The target was large ribosomal subunit protein uL23 from an unclassified member of Candidatus Micrarchaeota.

Target sequence: MIFMRYIINPLTTEKAVSAIERENMLTFIVRGDATKEQVKREVEAEYKEKVDKVTVLITTHNRKKAMVKFQRENAAPDLAARLKVI

Starting nanobody, numbered sequentially: QVQLVESGGGLVQAGGSLRLSCAASGFTSSIKRMAWFRRAPGKEREFVAAIGWRYGYTYYADSVKGRFTISRDHAKNTVSLQMNSLRPEDTAVYYCAARSSLGGNLRDPSSYDYWGQGTRVTVSA

In silico complex, binder last:
């Protein structure tokens, strides 16, 4: 059992799901104190995929939306299928 | 509103090949993903392969990777399954399925809205 300190869950809205194949991007809800680097580190450790870029948007006082683009072509679709997002 | 019709099933010897085809008709603009499932005698439907309709990304069950290829043809509204290096354990009724949602569990039959009647594939030893 592995604790994810910052990542809470994948976001499954239509917009987030559409980006998976279009942009090679998974979107997560993360803690409000999470930084881009902390999200990148945690994603790489848990899923064993190198991250290209993390974009973070504040959604509430204690939550952020983290959009994670991967380096390996089609990594996000593969991970999304494993995560049952798609 | 969507009708799916499979074709191409038959009897083939182990090591052989078959190509299944699935033609979609009706309100096909709603389709976001298509898939092939199969049901062997006495077993539940199992996932074989899926394709995202717009971007064409493919997904395969581990048991068929490297042997089967799913493809789509937008002009004909068809999806195909090229099955190579067939084995007796590939014997099943193969079903074409489609769904109008982008998200869901692509390996779960309950996430698909439309189904064909199936085409029988028998692989003899």
């Amino acid at each position: 059992m592995i604790f994810m300190r910052y990542i809470i869950n994948p976001l499954t809205t239509e917009k987030a799901v559409s980006a998976i194949e279009r942009e090679n991007m998974l979107t997560f809800i993360v803690r409000g104190d999470a930084t881009k680097e902390q999200v990148k580190r945690e994603v790489e450790a848990e899923y064993k995929e190198k991250v290209d870029k993390v974009t973070v948007l504040i959604t509430t006082h204690n939550r952020k939306k983290a959009m994670v683009k991967f380096q390996r072509e089609n990594a996000a679709p593969d991970l999304a299928a494993r995560l049952k997002v798609i | 509103q969507v009708q799916l019709v499979e074709s191409g099933g038959g009897l083939v010897q182990a090591g052989g090949s078959l190509r299944l085809s699935c033609a979609a008709s009706g309100f096909t603009s709603s389709i976001k993903r298509m898939a092939w499932f199969r049901r062997a005698p006495g077993k539940e439907r199992e996932f074989v392969a899926a394709i995202g309709w717009r971007y064409g990304y493919t997904y395969y069950a581990d048991s068929v990777k490297g042997r089967f290829t799913i493809s789509r043809d937008h002009a004909k509204n068809t999806v195909s399954l090229q099955m190579n290096s067939l084995r007796p354990e590939d014997t099943a009724v193969y079903y074409c399925a489609a769904r109008s949602s982008l998200g869901g569990n692509l390996r779960d039959p309950s996430s698909y809205d439309y189904w064909g009647q199936g085409t029988r594939v028998t692989v003899s030893a």

Binding was never measured; all structures and effects described here came from computational prediction.

The first step put arginine in place of Tyr57 and phenylalanine in place of Tyr59, both in the nanobody's CDR2, and was predicted to boost binding. Tyr57 had rested against target residues Glu21, Asn74 and Pro77. Arginine stayed against Glu21 and Pro77 and added hydrogen bonds to Asn74 and the Glu21 backbone. Phe59, lacking a hydroxyl, gave up a hydrogen bond to the target's Glu21 but kept its ring on the nonpolar patch of Pro77, Ala81 and Ile86. Elsewhere, binder Leu106 gained contact with target Ala81, while binder Arg33 lost contact with target Ile86. Neither mutation could be credited alone, and both entered the template, the best design so far and the basis for the next step.

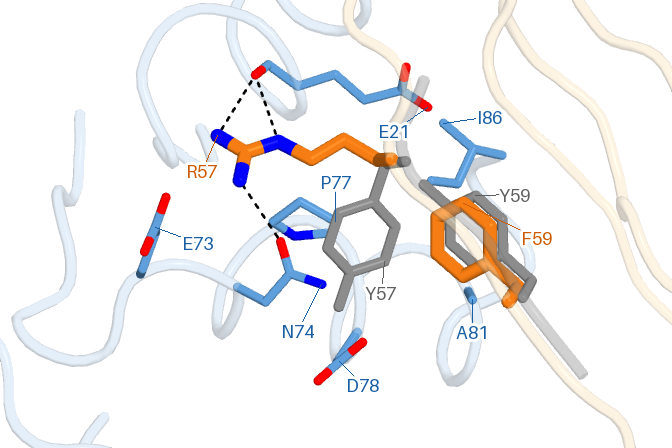
Arginine in place of Tyr57 and phenylalanine in place of Tyr59, with old side chains gray, new ones orange and target residues, including Glu21, Asn74 and Pro77, blue. The close-ups each come from a single predicted structure, whose polar contacts are dashed; some don't hold up in repeat predictions, and the text doesn't count them.

Histidine in place of Tyr55 in CDR2, together with lysine in place of Leu102 in CDR3, was predicted to diminish binding greatly. Tyr55 had lain against the target's Glu21 and Arg22, and Leu102 against its Ser18. The variant could not be placed reliably, so its new contacts were unknown. Either the smaller ring or the added charge might have been responsible.

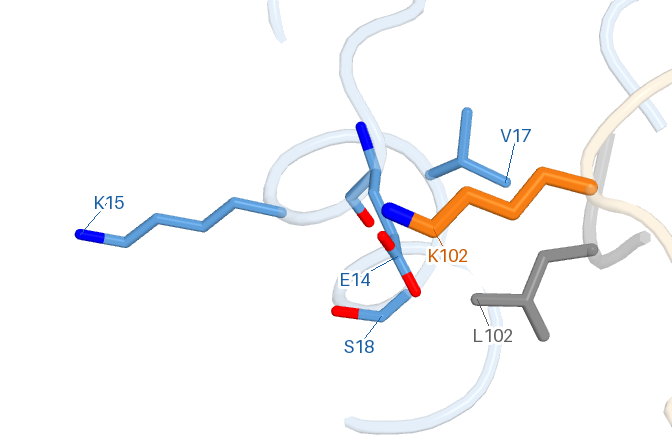
Lysine in place of Leu102, overlaid on the template's pose near target Glu14, Lys15, Val17 and Ser18.

The next step placed serine alone at position 55, in place of the tyrosine, and predicted binding fell sharply. No dependable pose emerged. Serine retained a hydroxyl but had little of tyrosine's reach or surface, which suggested that the large ring lying against target Glu21 and Arg22 mattered. Tyr55 stayed in the template.

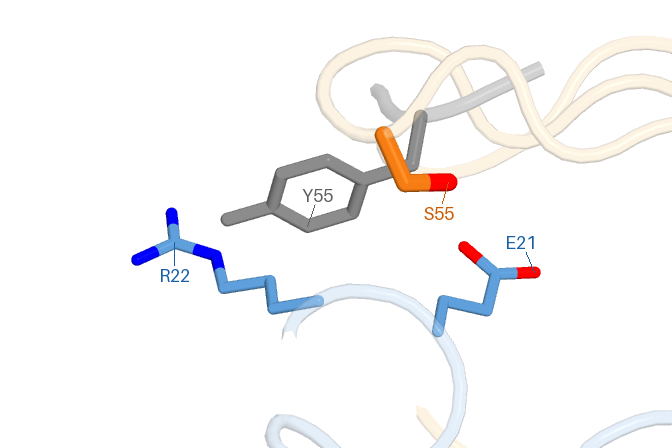
Serine in place of Tyr55, beside target Glu21 and Arg22.

With asparagine in place of Thr58 in CDR2 and tryptophan in place of Arg99 in CDR3, binding was predicted to diminish severely. The original residues had only grazed the target, at Asn74 and Ile86 respectively, and the variant's position was uncertain. Such slight contacts did not explain the loss, although the mutations may have disturbed the loops' shapes.

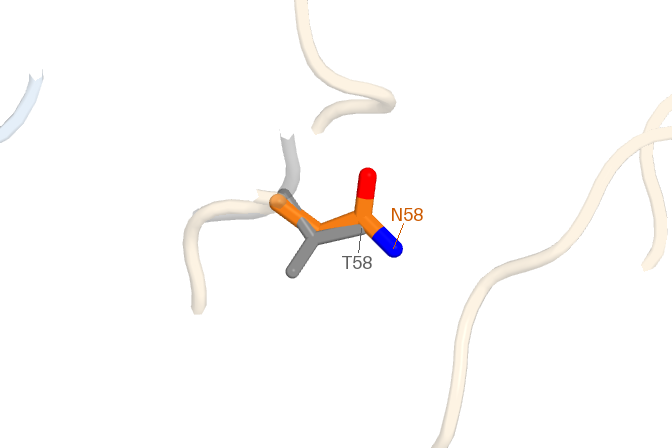
Asparagine in place of Thr58, overlaid on the template's pose, with no target residue near enough to draw.

Leucine in place of Asn105, in CDR3, brought a large drop in predicted binding. Like asparagine, leucine touched the target's Lys84, and it reached Ile86 as well. However, binder Arg33 lost its salt bridge to target Glu21, binder Leu102 left target Ser18, and binder Gly104 lost its backbone hydrogen bond to target Val85. The extra hydrophobic contact apparently came at the expense of the wider fit, and the mutation was discarded.

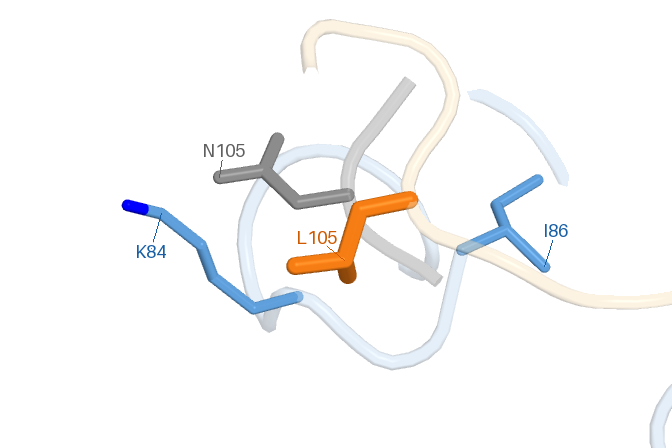
Leucine in place of Asn105, with target Lys84 and Ile86.

Arginine in place of Tyr55 was then combined with tyrosine in place of Phe59, a pairing predicted to diminish binding markedly. The template's two rings had covered target Glu21 and Arg22 and the patch around Pro77, but the new contacts could not be established. The result fitted a need for tyrosine at position 55, though the second mutation prevented a firm assignment.

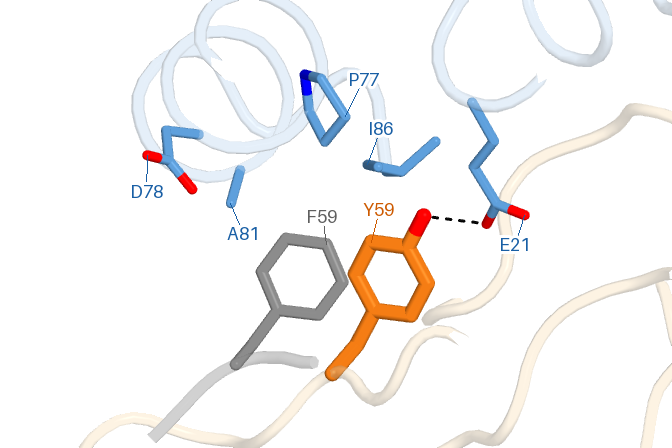
Tyrosine in place of Phe59, among target Glu21, Pro77, Ala81 and Ile86.

Tyrosine in place of Phe59, this time with isoleucine in place of Leu106 in CDR3, was predicted to diminish binding. Tyr59 recovered its hydrogen bond to target Glu21 and kept the ring's nonpolar contacts. Ile106 preserved the backbone hydrogen bond and packing with target Ile86 but no longer touched Ala81, perhaps because isoleucine branches closer to the backbone. Whichever mutation was responsible, the extra hydrogen bond did not make the pair favorable, and the template kept Phe59 and Leu106.

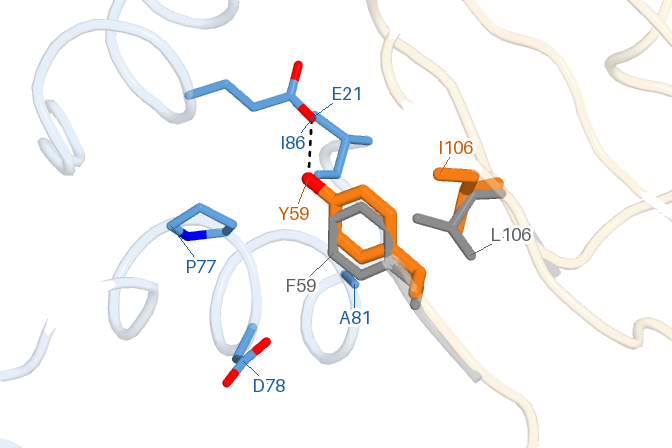
Tyrosine in place of Phe59 and isoleucine in place of Leu106, with target Glu21, Pro77, Ala81 and Ile86.

The following step introduced arginine in place of Gly52 in CDR2 and tyrosine in place of Leu102. Predicted binding was greatly diminished. Gly52 had just brushed the target's Glu21, and Leu102 had met its Ser18. Although an arginine near a glutamate might form a salt bridge, no credible arrangement was found, possibly because there was too little room for one of the larger side chains.

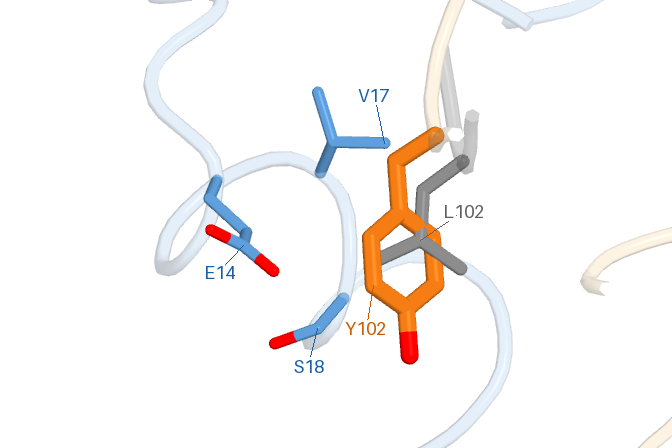
Tyrosine in place of Leu102, superimposed on the template's pose beside target Glu14, Val17 and Ser18.

Histidine in place of Arg57 was predicted to boost binding. It gave up arginine's hydrogen bond to the backbone of target Glu21, but retained the packing against Glu21 and Pro77 and the hydrogen bond to Asn74, and now lay against Asn74 too. A compact polar ring may have suited this site between the target's helices and loop better than a long, flexible chain. The design carrying His57 and Phe59 became the template.

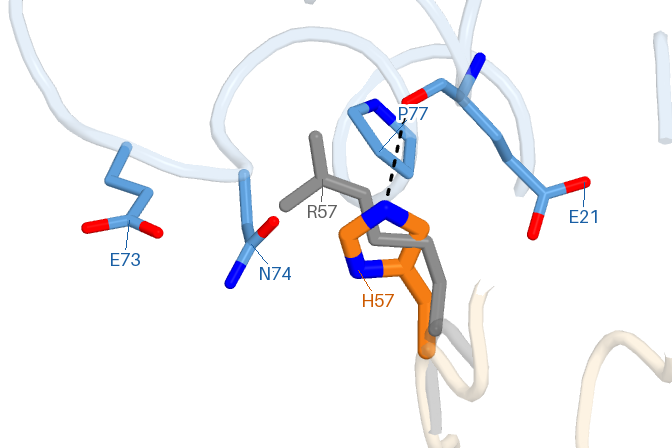
Histidine in place of Arg57, with target Glu21, Glu73, Asn74 and Pro77.

Glutamate in place of Arg33 in CDR1, along with leucine in place of Gly52, sharply diminished predicted binding. Arg33 had formed a salt bridge with target Glu21, and Gly52 had sat close to the same residue. The variant had no well-defined pose. Repulsion between the glutamates and crowding by leucine were both plausible causes.

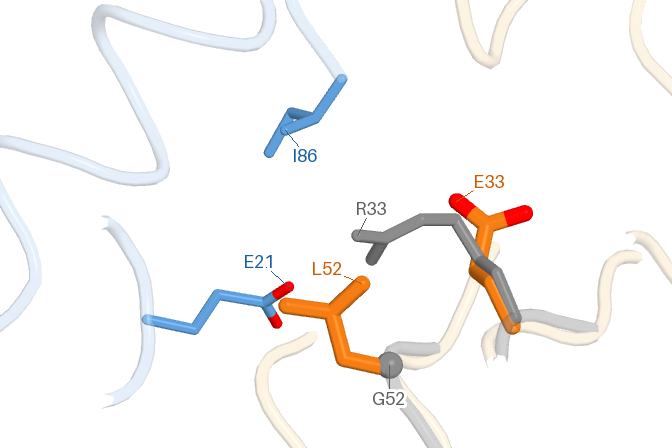
Glutamate in place of Arg33 and leucine in place of Gly52, overlaid on the template's pose near target Glu21 and Ile86.

Two adjacent CDR3 mutations, tyrosine in place of Leu102 and histidine in place of Gly103, were predicted to diminish binding greatly. Leu102 had contacted target Ser18, while Gly103 had only skimmed Val17, Val85 and Ile86. Both new residues used their backbones to form hydrogen bonds with target Glu14, and Tyr102 spread across Glu14, Val17 and Ser18. Yet binder Gly104 lost its backbone hydrogen bonds to target Val85 and Ile86, and binder Asn105 came away from target Lys84. The loop seemed to have traded its hold on the target's C-terminal end for less useful contacts.

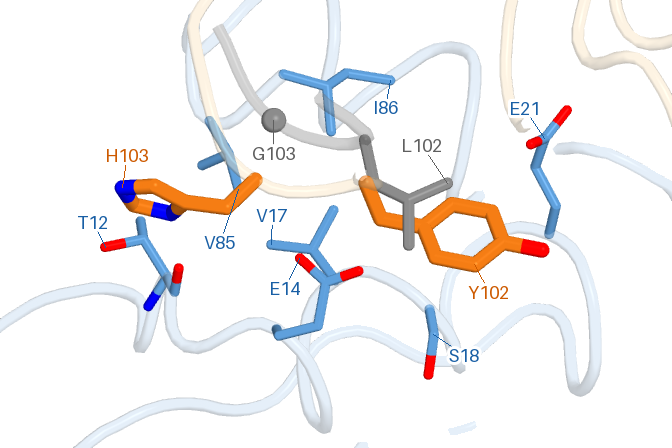
Tyrosine in place of Leu102 and histidine in place of Gly103, with target Glu14, Val17, Ser18, Val85 and Ile86.

Next came leucine in place of Phe59 and phenylalanine in place of Leu102, for which the prediction was a steep loss of binding. No trustworthy contacts could be read from the variant. Leucine may have covered target Pro77, Ala81 and Ile86 less fully than a ring, or phenylalanine may have been too bulky beside target Ser18. Keeping both positions hydrophobic was evidently not enough.

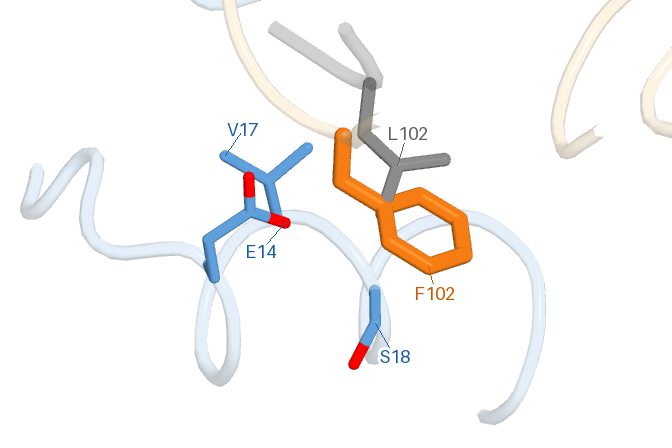
Phenylalanine in place of Leu102, near target Glu14, Val17 and Ser18.

Tyrosine in place of His57 and aspartate in place of Asn105 were together predicted to diminish binding severely. In the template, His57 had hydrogen-bonded to target Asn74, and Asn105 had leaned on target Lys84. Aspartate might in principle have paired with that lysine, but the complex was too uncertain to show such a pairing or to reveal which mutation did the harm.

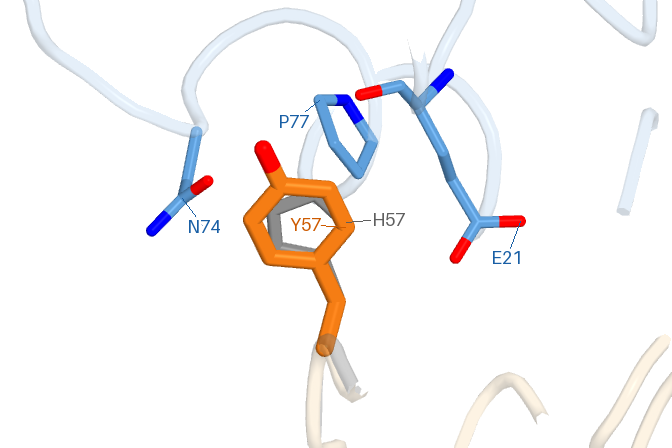
Tyrosine in place of His57, set onto the template's pose with target Glu21, Asn74 and Pro77.

Glutamine in place of Gly103, made alone, produced a large decline in predicted binding. Where glycine had scarcely met the target, glutamine reached its Glu14 and formed a hydrogen bond to the backbone of its Thr12. Binder Gly104, however, again lost both backbone hydrogen bonds to target Val85 and Ile86. Since both variants with a side chain at position 103 shared this loss, glycine probably permitted the loop shape that those bonds required.

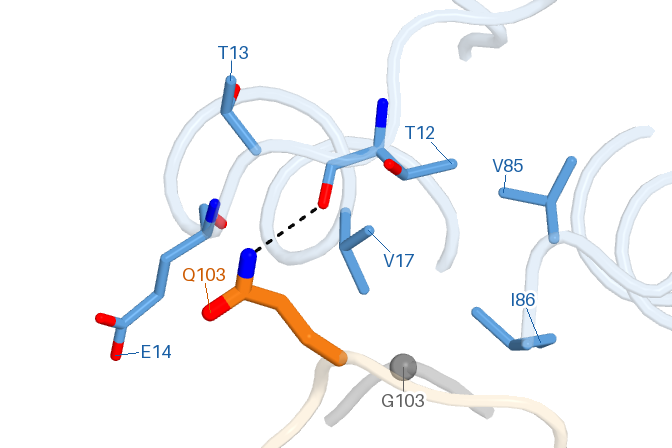
Glutamine in place of Gly103, with target Thr12, Glu14, Val17, Val85 and Ile86.

When aspartate was put in place of Arg33, binding was predicted to diminish drastically. The mutation removed the positive partner of target Glu21 and substituted a short side chain of the same charge as the glutamate. No reliable pose resulted, so the electrostatic explanation remained an inference, but it agreed with the earlier variant carrying glutamate here.

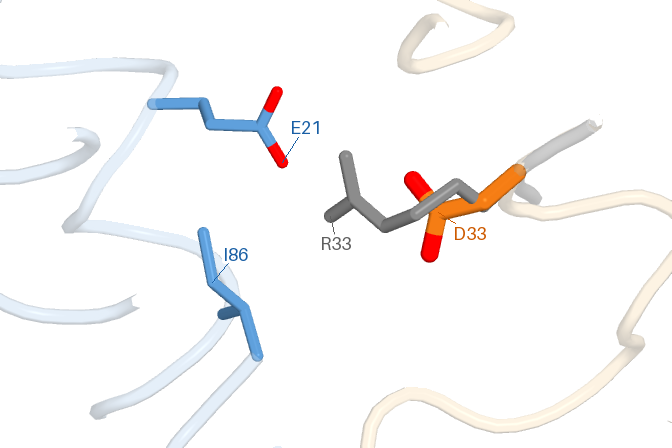
Aspartate in place of Arg33, overlaid on the template's pose beside target Glu21 and Ile86.

Tyrosine in place of Arg33 left predicted binding essentially unchanged. The salt bridge to target Glu21 gave way to a hydrogen bond, and the ring settled against Glu21 and Ile86. A positive charge therefore seemed dispensable if a long, neutral hydrogen bond donor supplied some packing as well. With no clear gain, the template retained Arg33.

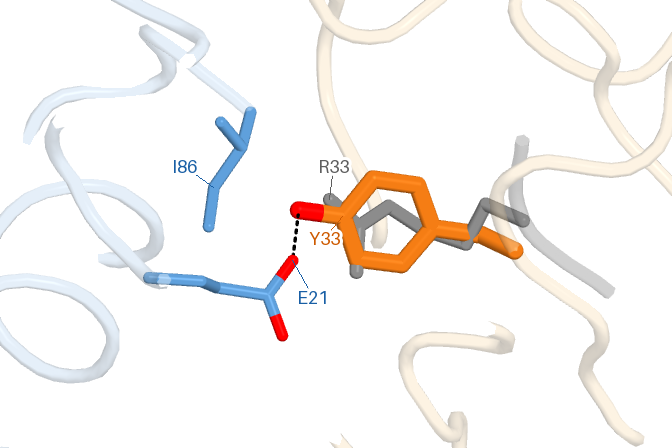
Tyrosine in place of Arg33, with target Glu21 and Ile86.

Combining tyrosine in place of Arg33 with tyrosine in place of His57 was predicted to diminish binding. Tyr33 again hydrogen-bonded to target Glu21 and touched Ile86, although it no longer packed against Glu21. Tyr57 reproduced histidine's contacts with target Glu21, Asn74 and Pro77, hydrogen bond included, and binder Leu102 gained contact with target Val17. Because Tyr33 alone had been neutral, the comparison pointed to position 57, at least in this combination, but the contacts offered no clear reason.

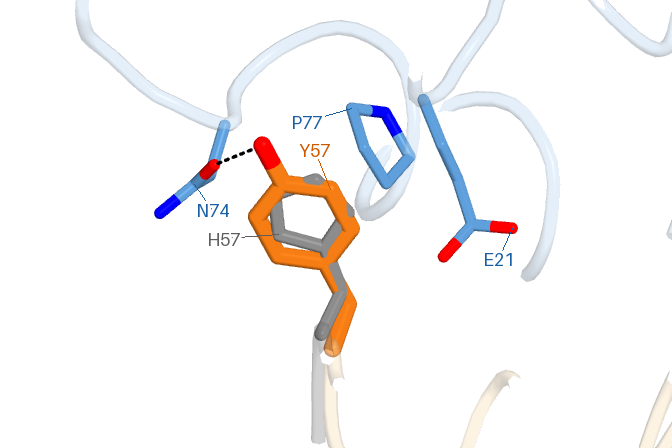
Tyrosine in place of His57, beside target Glu21, Asn74 and Pro77.

Valine in place of Leu102, paired with aspartate in place of Asn105, greatly diminished computed binding. The original residues had met target Ser18 and Lys84 respectively, and the variant could not be positioned with any certainty. Valine may have been too short, or the new charge unwelcome. Both designs containing Asp105 fared poorly, but neither tested it alone.

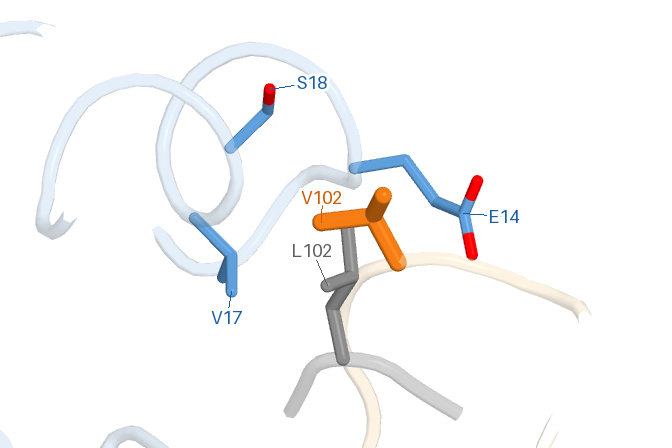
Valine in place of Leu102, near target Glu14, Val17 and Ser18.

Phenylalanine in place of Gly104, in CDR3, was predicted to diminish binding by a wide margin. Glycine had joined its backbone to those of target Val85 and Ile86 through hydrogen bonds, whereas the variant found no convincing pose. A bulky ring probably obstructed that close approach or altered the loop's conformation, and the template was left as it was.

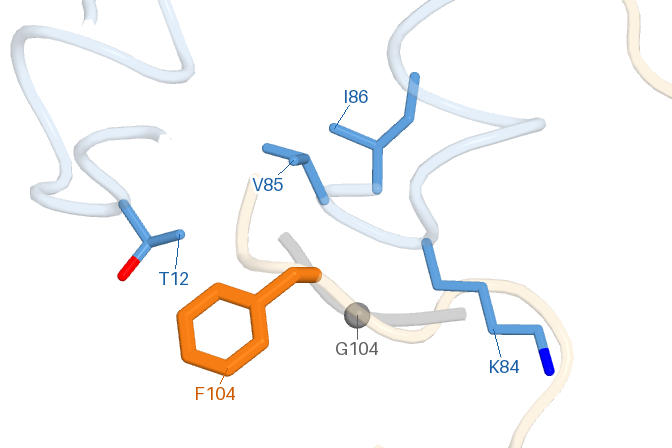
Phenylalanine in place of Gly104, with target Thr12, Lys84, Val85 and Ile86.

The best design overall came from the ninth step and carried histidine in place of Tyr57 and phenylalanine in place of Tyr59. It was predicted to bind better than the starting nanobody, and its interface was modelled with moderate confidence.

Final sequence: QVQLVESGGGLVQAGGSLRLSCAASGFTSSIKRMAWFRRAPGKEREFVAAIGWRYGHTFYADSVKGRFTISRDHAKNTVSLQMNSLRPEDTAVYYCAARSSLGGNLRDPSSYDYWGQGTRVTVSA

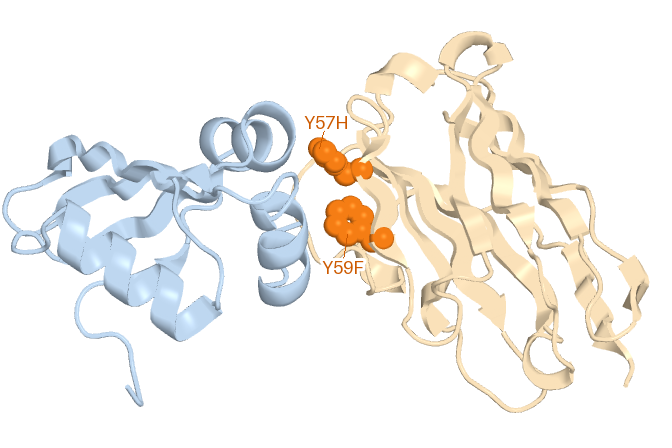
The whole final complex, with the target pale blue, the binder pale orange and the side chains that differ from the start as orange spheres.

Taken together, the predictions favored a binder that engaged both the target's helical Glu21 and its C-terminal stretch from Lys84 to Ile86. In CDR1, they favored a long hydrogen bond donor at position 33, arginine or tyrosine, facing target Glu21. In CDR2, they favored three rings: tyrosine at 55 against target Glu21 and Arg22, histidine at 57 beside target Asn74 and Pro77, and phenylalanine at 59 over target Pro77, Ala81 and Ile86, although position 59 was never varied alone.

In CDR3, the preferred design kept Gly103, Gly104 and Asn105, with the backbones of Gly104 and Leu106 bonded to the end of the target chain. It also kept leucine side chains at 102 and 106, though the evidence there came only from paired mutations. The predictions argued against acidic residues at 33, a small side chain at 55, leucine at 105 and bulk at 103 or 104, and more generally against new contacts gained at the cost of the backbone hydrogen bonds to target Val85 and Ile86.